The target was holo-[acyl-carrier-protein] synthase from Alphaproteobacteria.

Target sequence: MNPVGLGFDLVDLERFRLLYGDSDPDTLCRVFTPHELEVTAAGADRWHRLAARWAVKEAVLKVLGGMQDGMSWTDIELRTAPDGSPSVKLHRGASAKAQSLGITSWLVSISHTDNTVGAVTIGAST

Starting binder: RLKFYLRADSPEEFEDLKTEEDFKEFARGLAKIIIDLLKRYGLEPKSPDGFDDDEDSEDFKDLVQAIKDGKKAAAQ

Nothing was measured in a lab, so every structure and every effect below is a computed prediction.

## Mutant 1: Y5F and I33E

Tyr5, in the binder's first strand, made backbone hydrogen bonds with target Leu6 and Phe8 and rested against target Lys62 and Val63. Ile33, in the binder's first helix, touched target Val120. The mutant ranked level with the starting design, which remained the parent.

Phe5 kept the tyrosine's contacts and also packed against target Leu6, suggesting that the hydroxyl was dispensable. Glu33 left Val120 and only grazed target Ser109 and Ser111, where polar surroundings may have accommodated its charge.

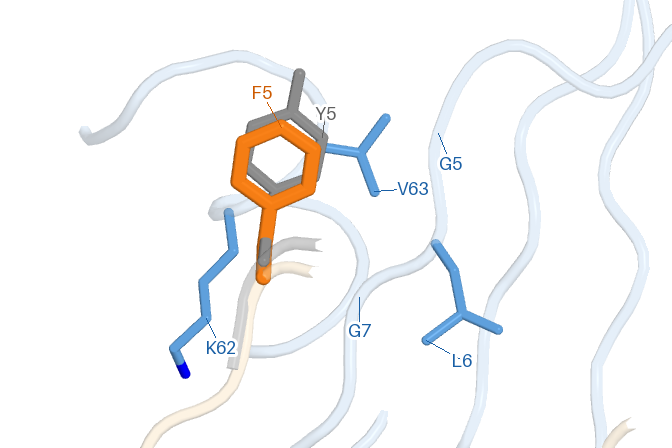
Y5F beside target Leu6, Lys62 and Val63, with the old side chain in gray, the new one in orange and target residues in blue. The close-ups each come from a single predicted structure, whose polar contacts are dashed; the description keeps to bonds found in a majority of the models.

## Mutant 2: F4G and R7V

In the binder's strand, Phe4 lay against target Leu6, and Arg7 hydrogen-bonded through its backbone to target Lys62. The calculation disfavored this pair.

The mutant could not be placed reliably on the target. Removing the ring may have cost hydrophobic packing and loosened the strand, but the share of each substitution is unknown.

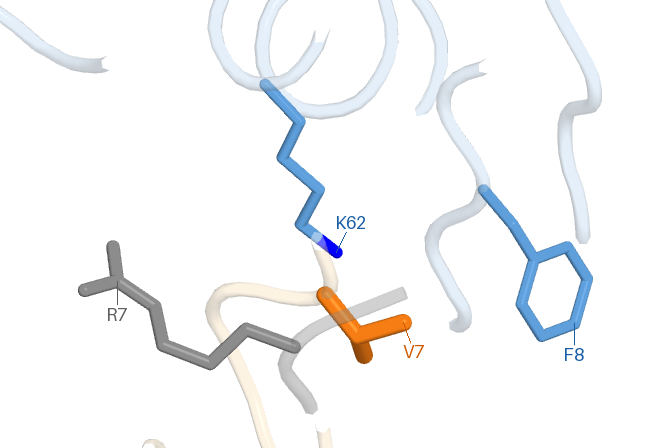
R7V shown with target Phe8 and Lys62.

## Mutant 3: L2M

Binder Leu2, just ahead of the strand, sat against target Pro3, Gly5 and Leu6. Methionine left the modelled interaction essentially unchanged and was not kept.

Met2 held those contacts and also reached target Ile122. Either hydrophobic side chain seemed able to fill this spot.

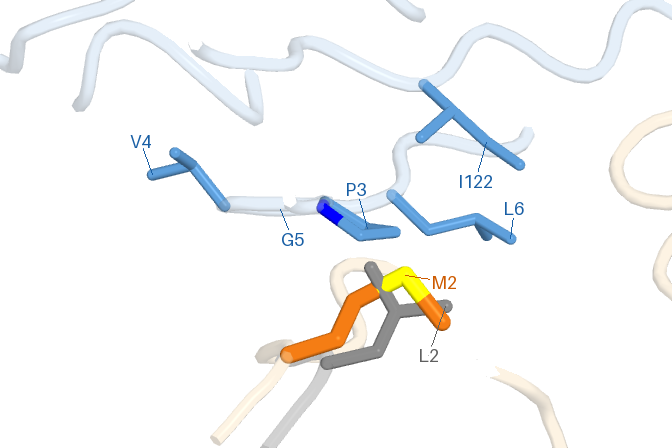
L2M among target Pro3, Gly5, Leu6 and Ile122.

## Mutant 4: K3H and L6K

Binder Lys3 paired its backbone with target Val4 and Leu6, while the binder's own Leu6 leaned on target Phe8. This mutant ranked lower than the parent.

No dependable bound arrangement emerged. A lysine at binder position 6 would put a charge against a hydrophobic surface, a plausible penalty, although K3H may also have contributed.

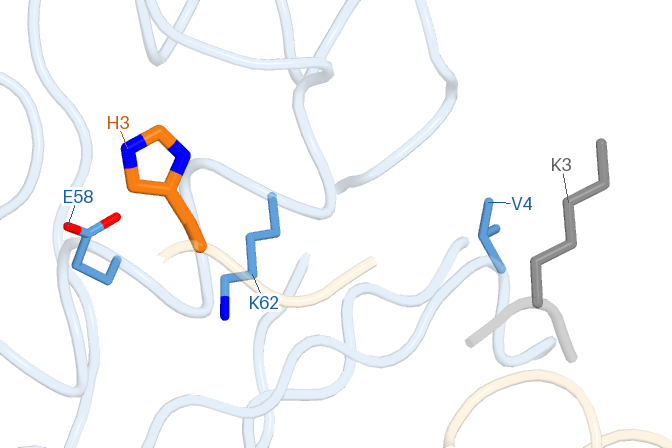
K3H, with the mutant laid onto the parent's pose, near target Val4, Glu58 and Lys62.

## Mutant 5: D9N

Binder Asp9, in the loop after the strand, sat close to the like charges of target Asp9 and Glu58. The calculation had no real preference, so the aspartate stayed.

Neutral Asn9 hydrogen-bonded to both target acids, while binder Leu38 lost touch with target Ile122. These changes may have offset each other, or the repulsion may have cost little to begin with.

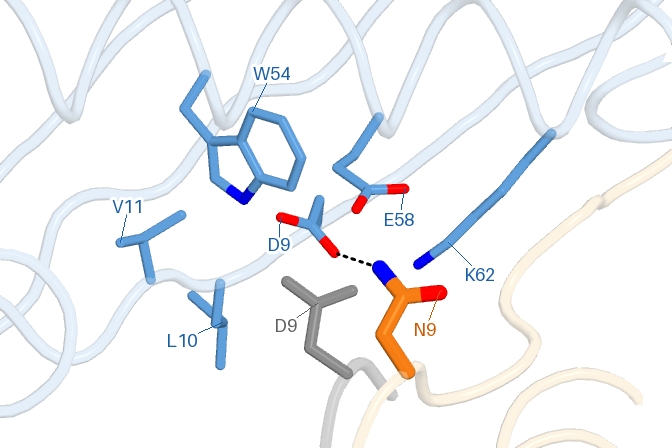
D9N with target Asp9, Trp54, Glu58 and Lys62.

## Mutant 6: R7G and D49N

Binder Arg7 had its backbone hydrogen bond to target Lys62, and Asp49, in a later binder loop, only brushed target Met1, Asn2 and Pro3. The modelled interaction got much stronger, and this mutant became the parent.

Gly7 made backbone hydrogen bonds with target Phe8 and Leu10, extending the pairing between the strands. Asn49 hydrogen-bonded to target Asn2 and the backbone of Met1. Glycine usually suits strands poorly, but here it may have let the backbones come closer while the amide secured the target's N-terminus. Neither substitution was tested alone. Binder Glu13 also ended up near the like charge of target Asp12.

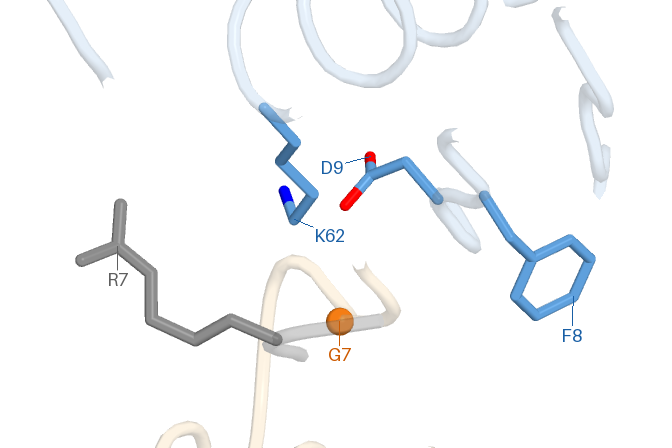
R7G next to target Phe8, Asp9 and Lys62.

## Mutant 7: L6V

Binder Leu6 met the ring of target Phe8 from within the paired strand. Valine ranked better and was carried forward.

Val6 touched the same ring, so the contacts do not explain the gain. Beta-branched residues favor an extended backbone, and valine may have steadied the strand beside Gly7 while keeping the position hydrophobic.

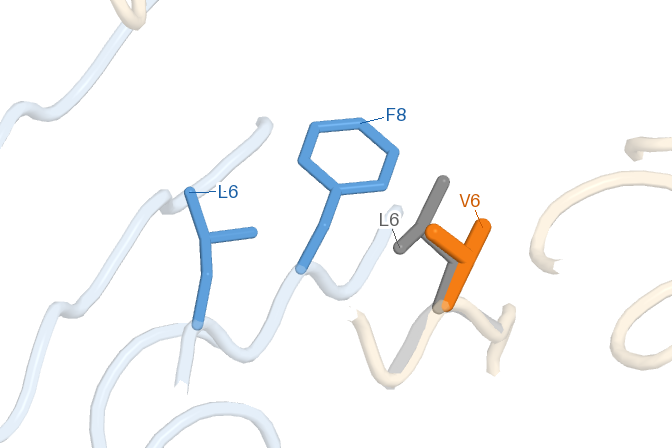
L6V alongside target Leu6 and Phe8.

## Mutant 8: L43I

Leu43, in the loop beyond the binder's first helix, covered target Met1 and Pro3. The ranking hardly moved, and the parent was retained.

Ile43 reached the same partners, suggesting that the branching of this hydrophobic side chain mattered little.

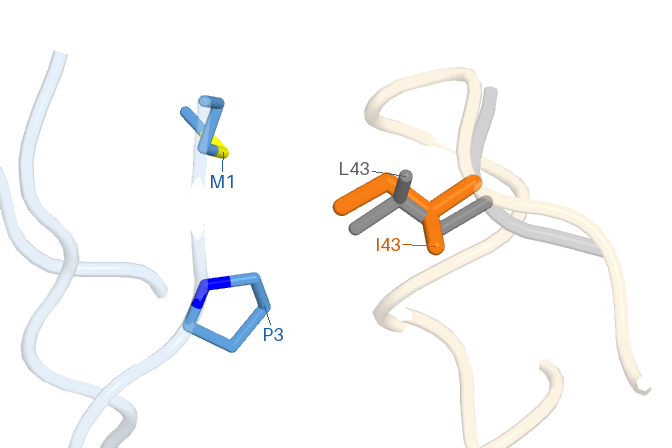
L43I by target Met1 and Pro3.

## Mutant 9: L2G

In this parent, binder Leu2 lay along target Pro3, Val4, Gly5 and Leu6. The substitution was expected to hurt and was dropped.

Gly2 had no lasting contact with the target, and neighboring Lys3 lost its backbone pairing with target Val4. Since methionine had been tolerated, a sizeable hydrophobic side chain probably held this end of the strand down.

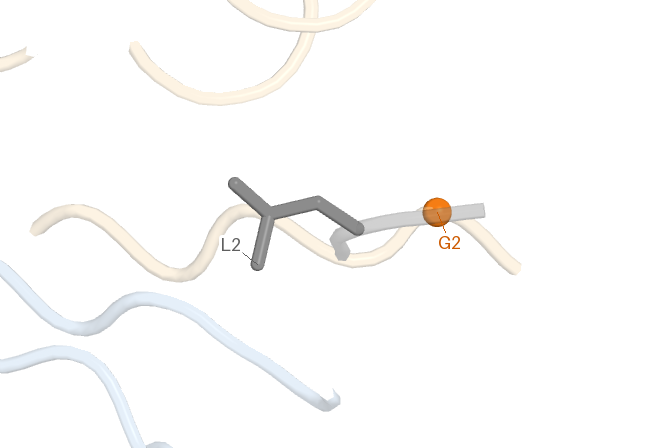
L2G, with the parent laid onto the new pose and no target residue close enough to draw.

## Mutant 10: Y41F and N49S

Tyr41, on the binder's helix, touched target Met1 and Leu107, while binder Asn49 hydrogen-bonded to the backbone of target Met1. Together the substitutions weakened the modelled interaction.

Phe41 kept the ring's contacts, and Ser49 bonded to target Asn2 in place of Met1. Serine may have been too short to reach that backbone, though the missing tyrosine hydroxyl could also have mattered.

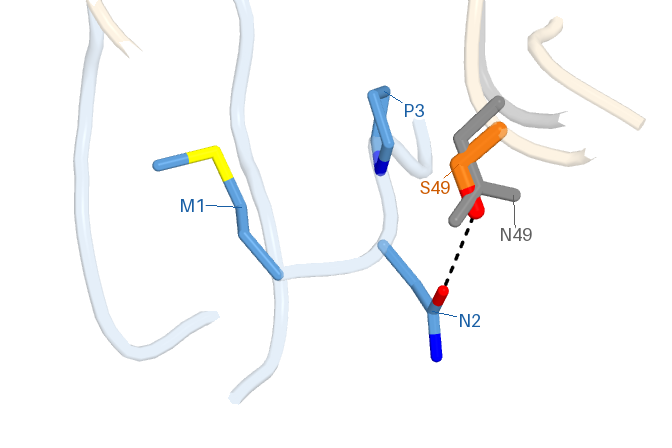
N49S near target Met1, Asn2 and Pro3.

## Mutant 11: D9W and Y41L

Binder Asp9, still near the target's acids, now paired its backbone with target Leu10, touched Val11 and hydrogen-bonded to Trp54. Binder Tyr41 rested on target Met1 and Leu107. The mutant ranked far below the parent.

Trp9 kept the backbone pairing and spread over target Val11, Arg15, Phe16, Leu19, Tyr20 and Trp54, but made no hydrogen bond to Trp54. Leu41 kept the tyrosine's partners. Elsewhere, binder Phe14 gained target Leu10, while binder Leu37 and Leu43 lost target Val108 and Met1, respectively. The lost polar bond, looser packing near the helix end, or both may have outweighed the added surface.

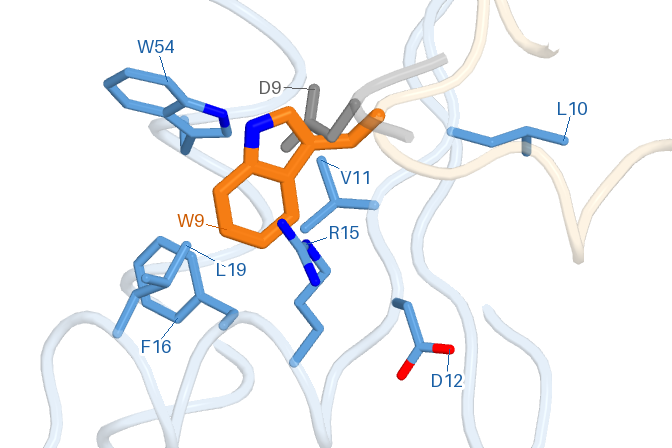
D9W amid target Val11, Arg15, Phe16, Leu19 and Trp54.

## Mutant 12: Y5Q and R40E

The ring of binder Tyr5 lay against target Lys62 and Val63, whereas Arg40, on the binder's helix, scarcely reached target Val108. This combination was disfavored by the calculation.

Gln5 preserved the strand pairing and the Lys62 contact but lost Val63, and Glu40 found no consistent partner. The earlier tolerance of phenylalanine suggests that a ring was useful at position 5, but the charge reversal at position 40 is another possible cause.

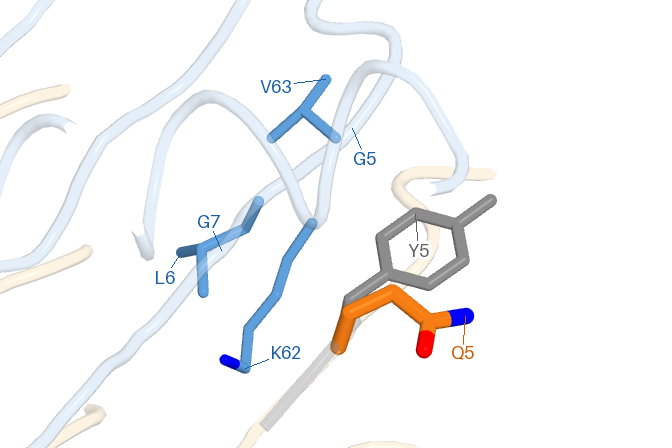
Y5Q with target Leu6, Lys62 and Val63.

## Mutant 13: D9A

Here binder Asp9, which contacted target Leu10, Val11 and Trp54 near target Asp9 and Glu58, was changed alone. Alanine ranked worse.

Ala9 kept only the backbone pairing with Leu10, and a new hydrogen bond from binder Glu13 to the backbone of target Asp12 did not compensate. With asparagine tolerated in an earlier parent, a small hydrogen-bonding side chain appeared to matter more than relief from charge repulsion.

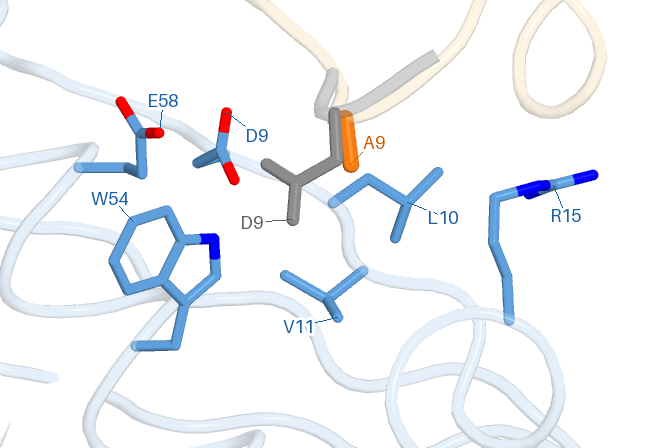
D9A surrounded by target Asp9, Leu10, Val11, Trp54 and Glu58.

## Mutant 14: A8R and E13H

Ala8, at the end of the binder's strand, lightly touched target Asp9 and Leu10. Glu13, in the following loop, lay on target Leu10 near Asp12. The modelled interaction became much weaker.

Arg8 only skimmed target Asp9 and Lys62, and His13 met target Leu10 and Thr116. Binder Gly7 lost its pairing with Leu10, binder Asp9 its bond to target Trp54, and binder Ser10 its contact with target Arg15. The bulky arginine may have pried this stretch away, though histidine's part was not separated.

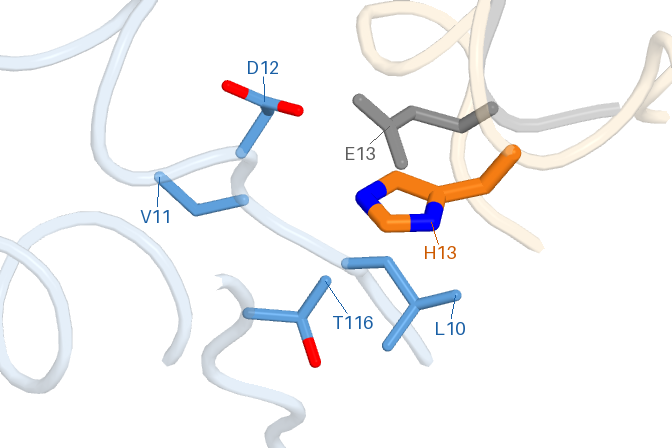
E13H beside target Leu10, Asp12 and Thr116.

## Mutant 15: F4Y

Binder Phe4 packed against target Leu6. Adding a hydroxyl made no appreciable difference to the ranking, and phenylalanine stayed.

Tyr4 made the same contact, so the ring probably did the work in both cases.

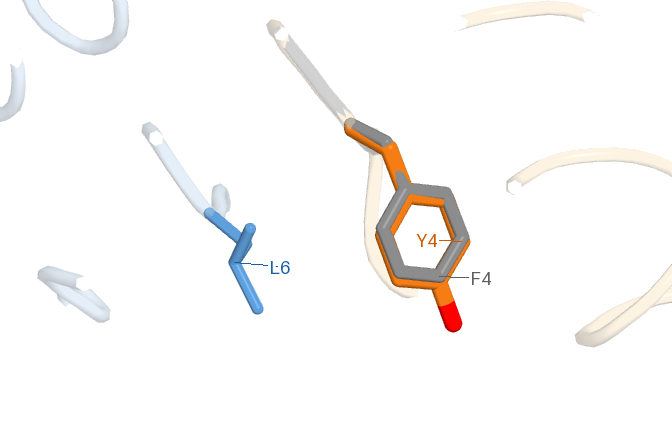
F4Y next to target Leu6.

## Mutant 16: L2M and E13L

Binder Leu2 ran along target Pro3 through Leu6, and binder Glu13 touched target Leu10 with its charge near target Asp12. The calculation favored this mutant, making it the new parent.

Met2 again added target Ile122. Leu13 nestled against target Leu10, Val11 and Asp12 without the repulsion. Because L2M alone had been neutral, E13L is the likelier source of the gain, although that comparison came from a different parent.

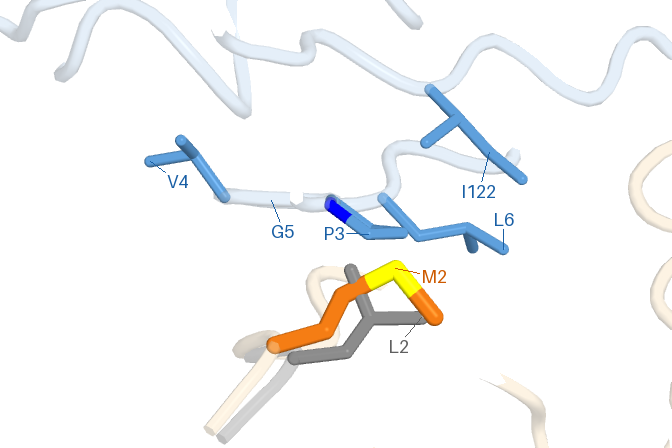
L2M with target Pro3, Val4, Gly5, Leu6 and Ile122.

## Mutant 17: K3T and L30Y

Binder Lys3 made backbone hydrogen bonds with target Val4 and Leu6, and Leu30 reached from the binder's helix to target Phe8. The pair ranked lower than the parent.

Thr3 kept the pairing, and Tyr30 touched target Val120 as well as Phe8, so the contacts offer no clear cause. Tyrosine may have been too large or polar for that space, or the lysine's charge may have been useful.

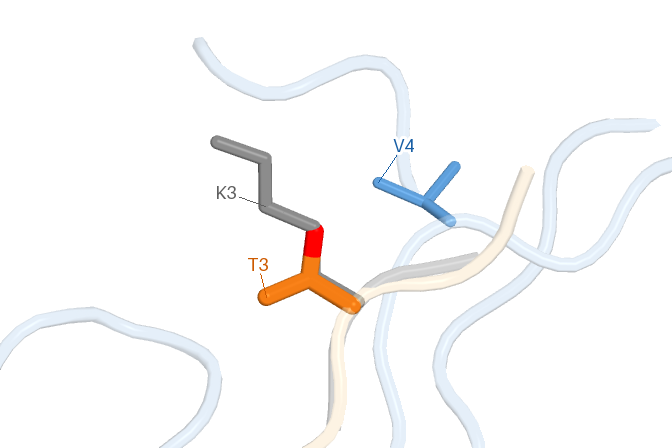
K3T near target Val4.

## Mutant 18: E12F and F14H

In the binder's loop, Glu12 had no persistent target contact, while Phe14 rested on target Leu10. These substitutions were expected to hurt considerably, and neither was kept.

Neither Phe12 nor His14 settled against the target. Binder Asp9 also lost target Val11, and binder Leu13 lost target Val11 and Asp12. Phe14 may have anchored the whole loop, though a new ring at position 12 could also have disturbed it.

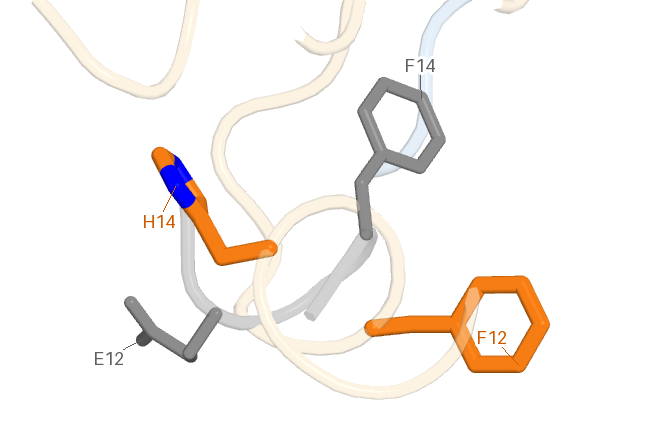
E12F and F14H, with the parent laid onto the new pose and no target residue near enough to draw.

## The best design and what the predictions favored

Mutant 16 was the best design overall. It carried L2M, L6V, R7G, E13L and D49N, ranked far above the start and had a confidently predicted interface.

Final binder: RMKFYVGADSPELFEDLKTEEDFKEFARGLAKIIIDLLKRYGLEPKSPNGFDDDEDSEDFKDLVQAIKDGKKAAAQ

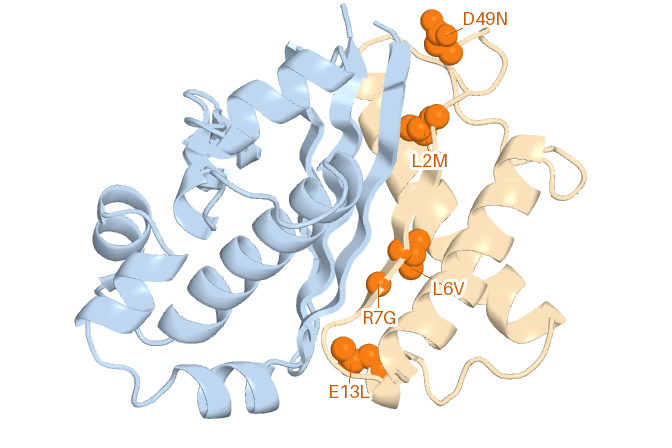
The final complex, with the target in pale blue, the binder in pale orange and side chains that differ from the start as orange spheres.

The predictions favored a binder strand that paired with target Val4, Leu6, Phe8 and Leu10 through the backbone of binder positions 3, 5, 7 and 9. Along it, the better designs had leucine or methionine at 2, aromatic rings at 4 and 5, valine at 6, glycine at 7 and a small residue at 8. The following binder loop did best with a compact hydrogen-bonding side chain at 9, near target Trp54, and hydrophobic residues at 13 and 14 over target Leu10.

Binder Phe26, Leu30, Ile34, Leu37, Leu38 and Tyr41 formed a largely hydrophobic helix face over target Leu6, Phe8, Leu107 and Ile122, though most of these positions were never varied. At the target's N-terminus, the preferred binders had leucine or isoleucine at 43 and asparagine at 49.

The clearest things to avoid were stripping the side chain from binder position 2 and trimming position 9 to alanine. Paired substitutions argued, less certainly, against charge at 6, bulk at 8, 9 or 30, and loss of the rings at 4, 5, 14 or 41. Touching more of the target was not enough in these predictions, which favored side chains that left the strand pairing and the adjoining loop in place.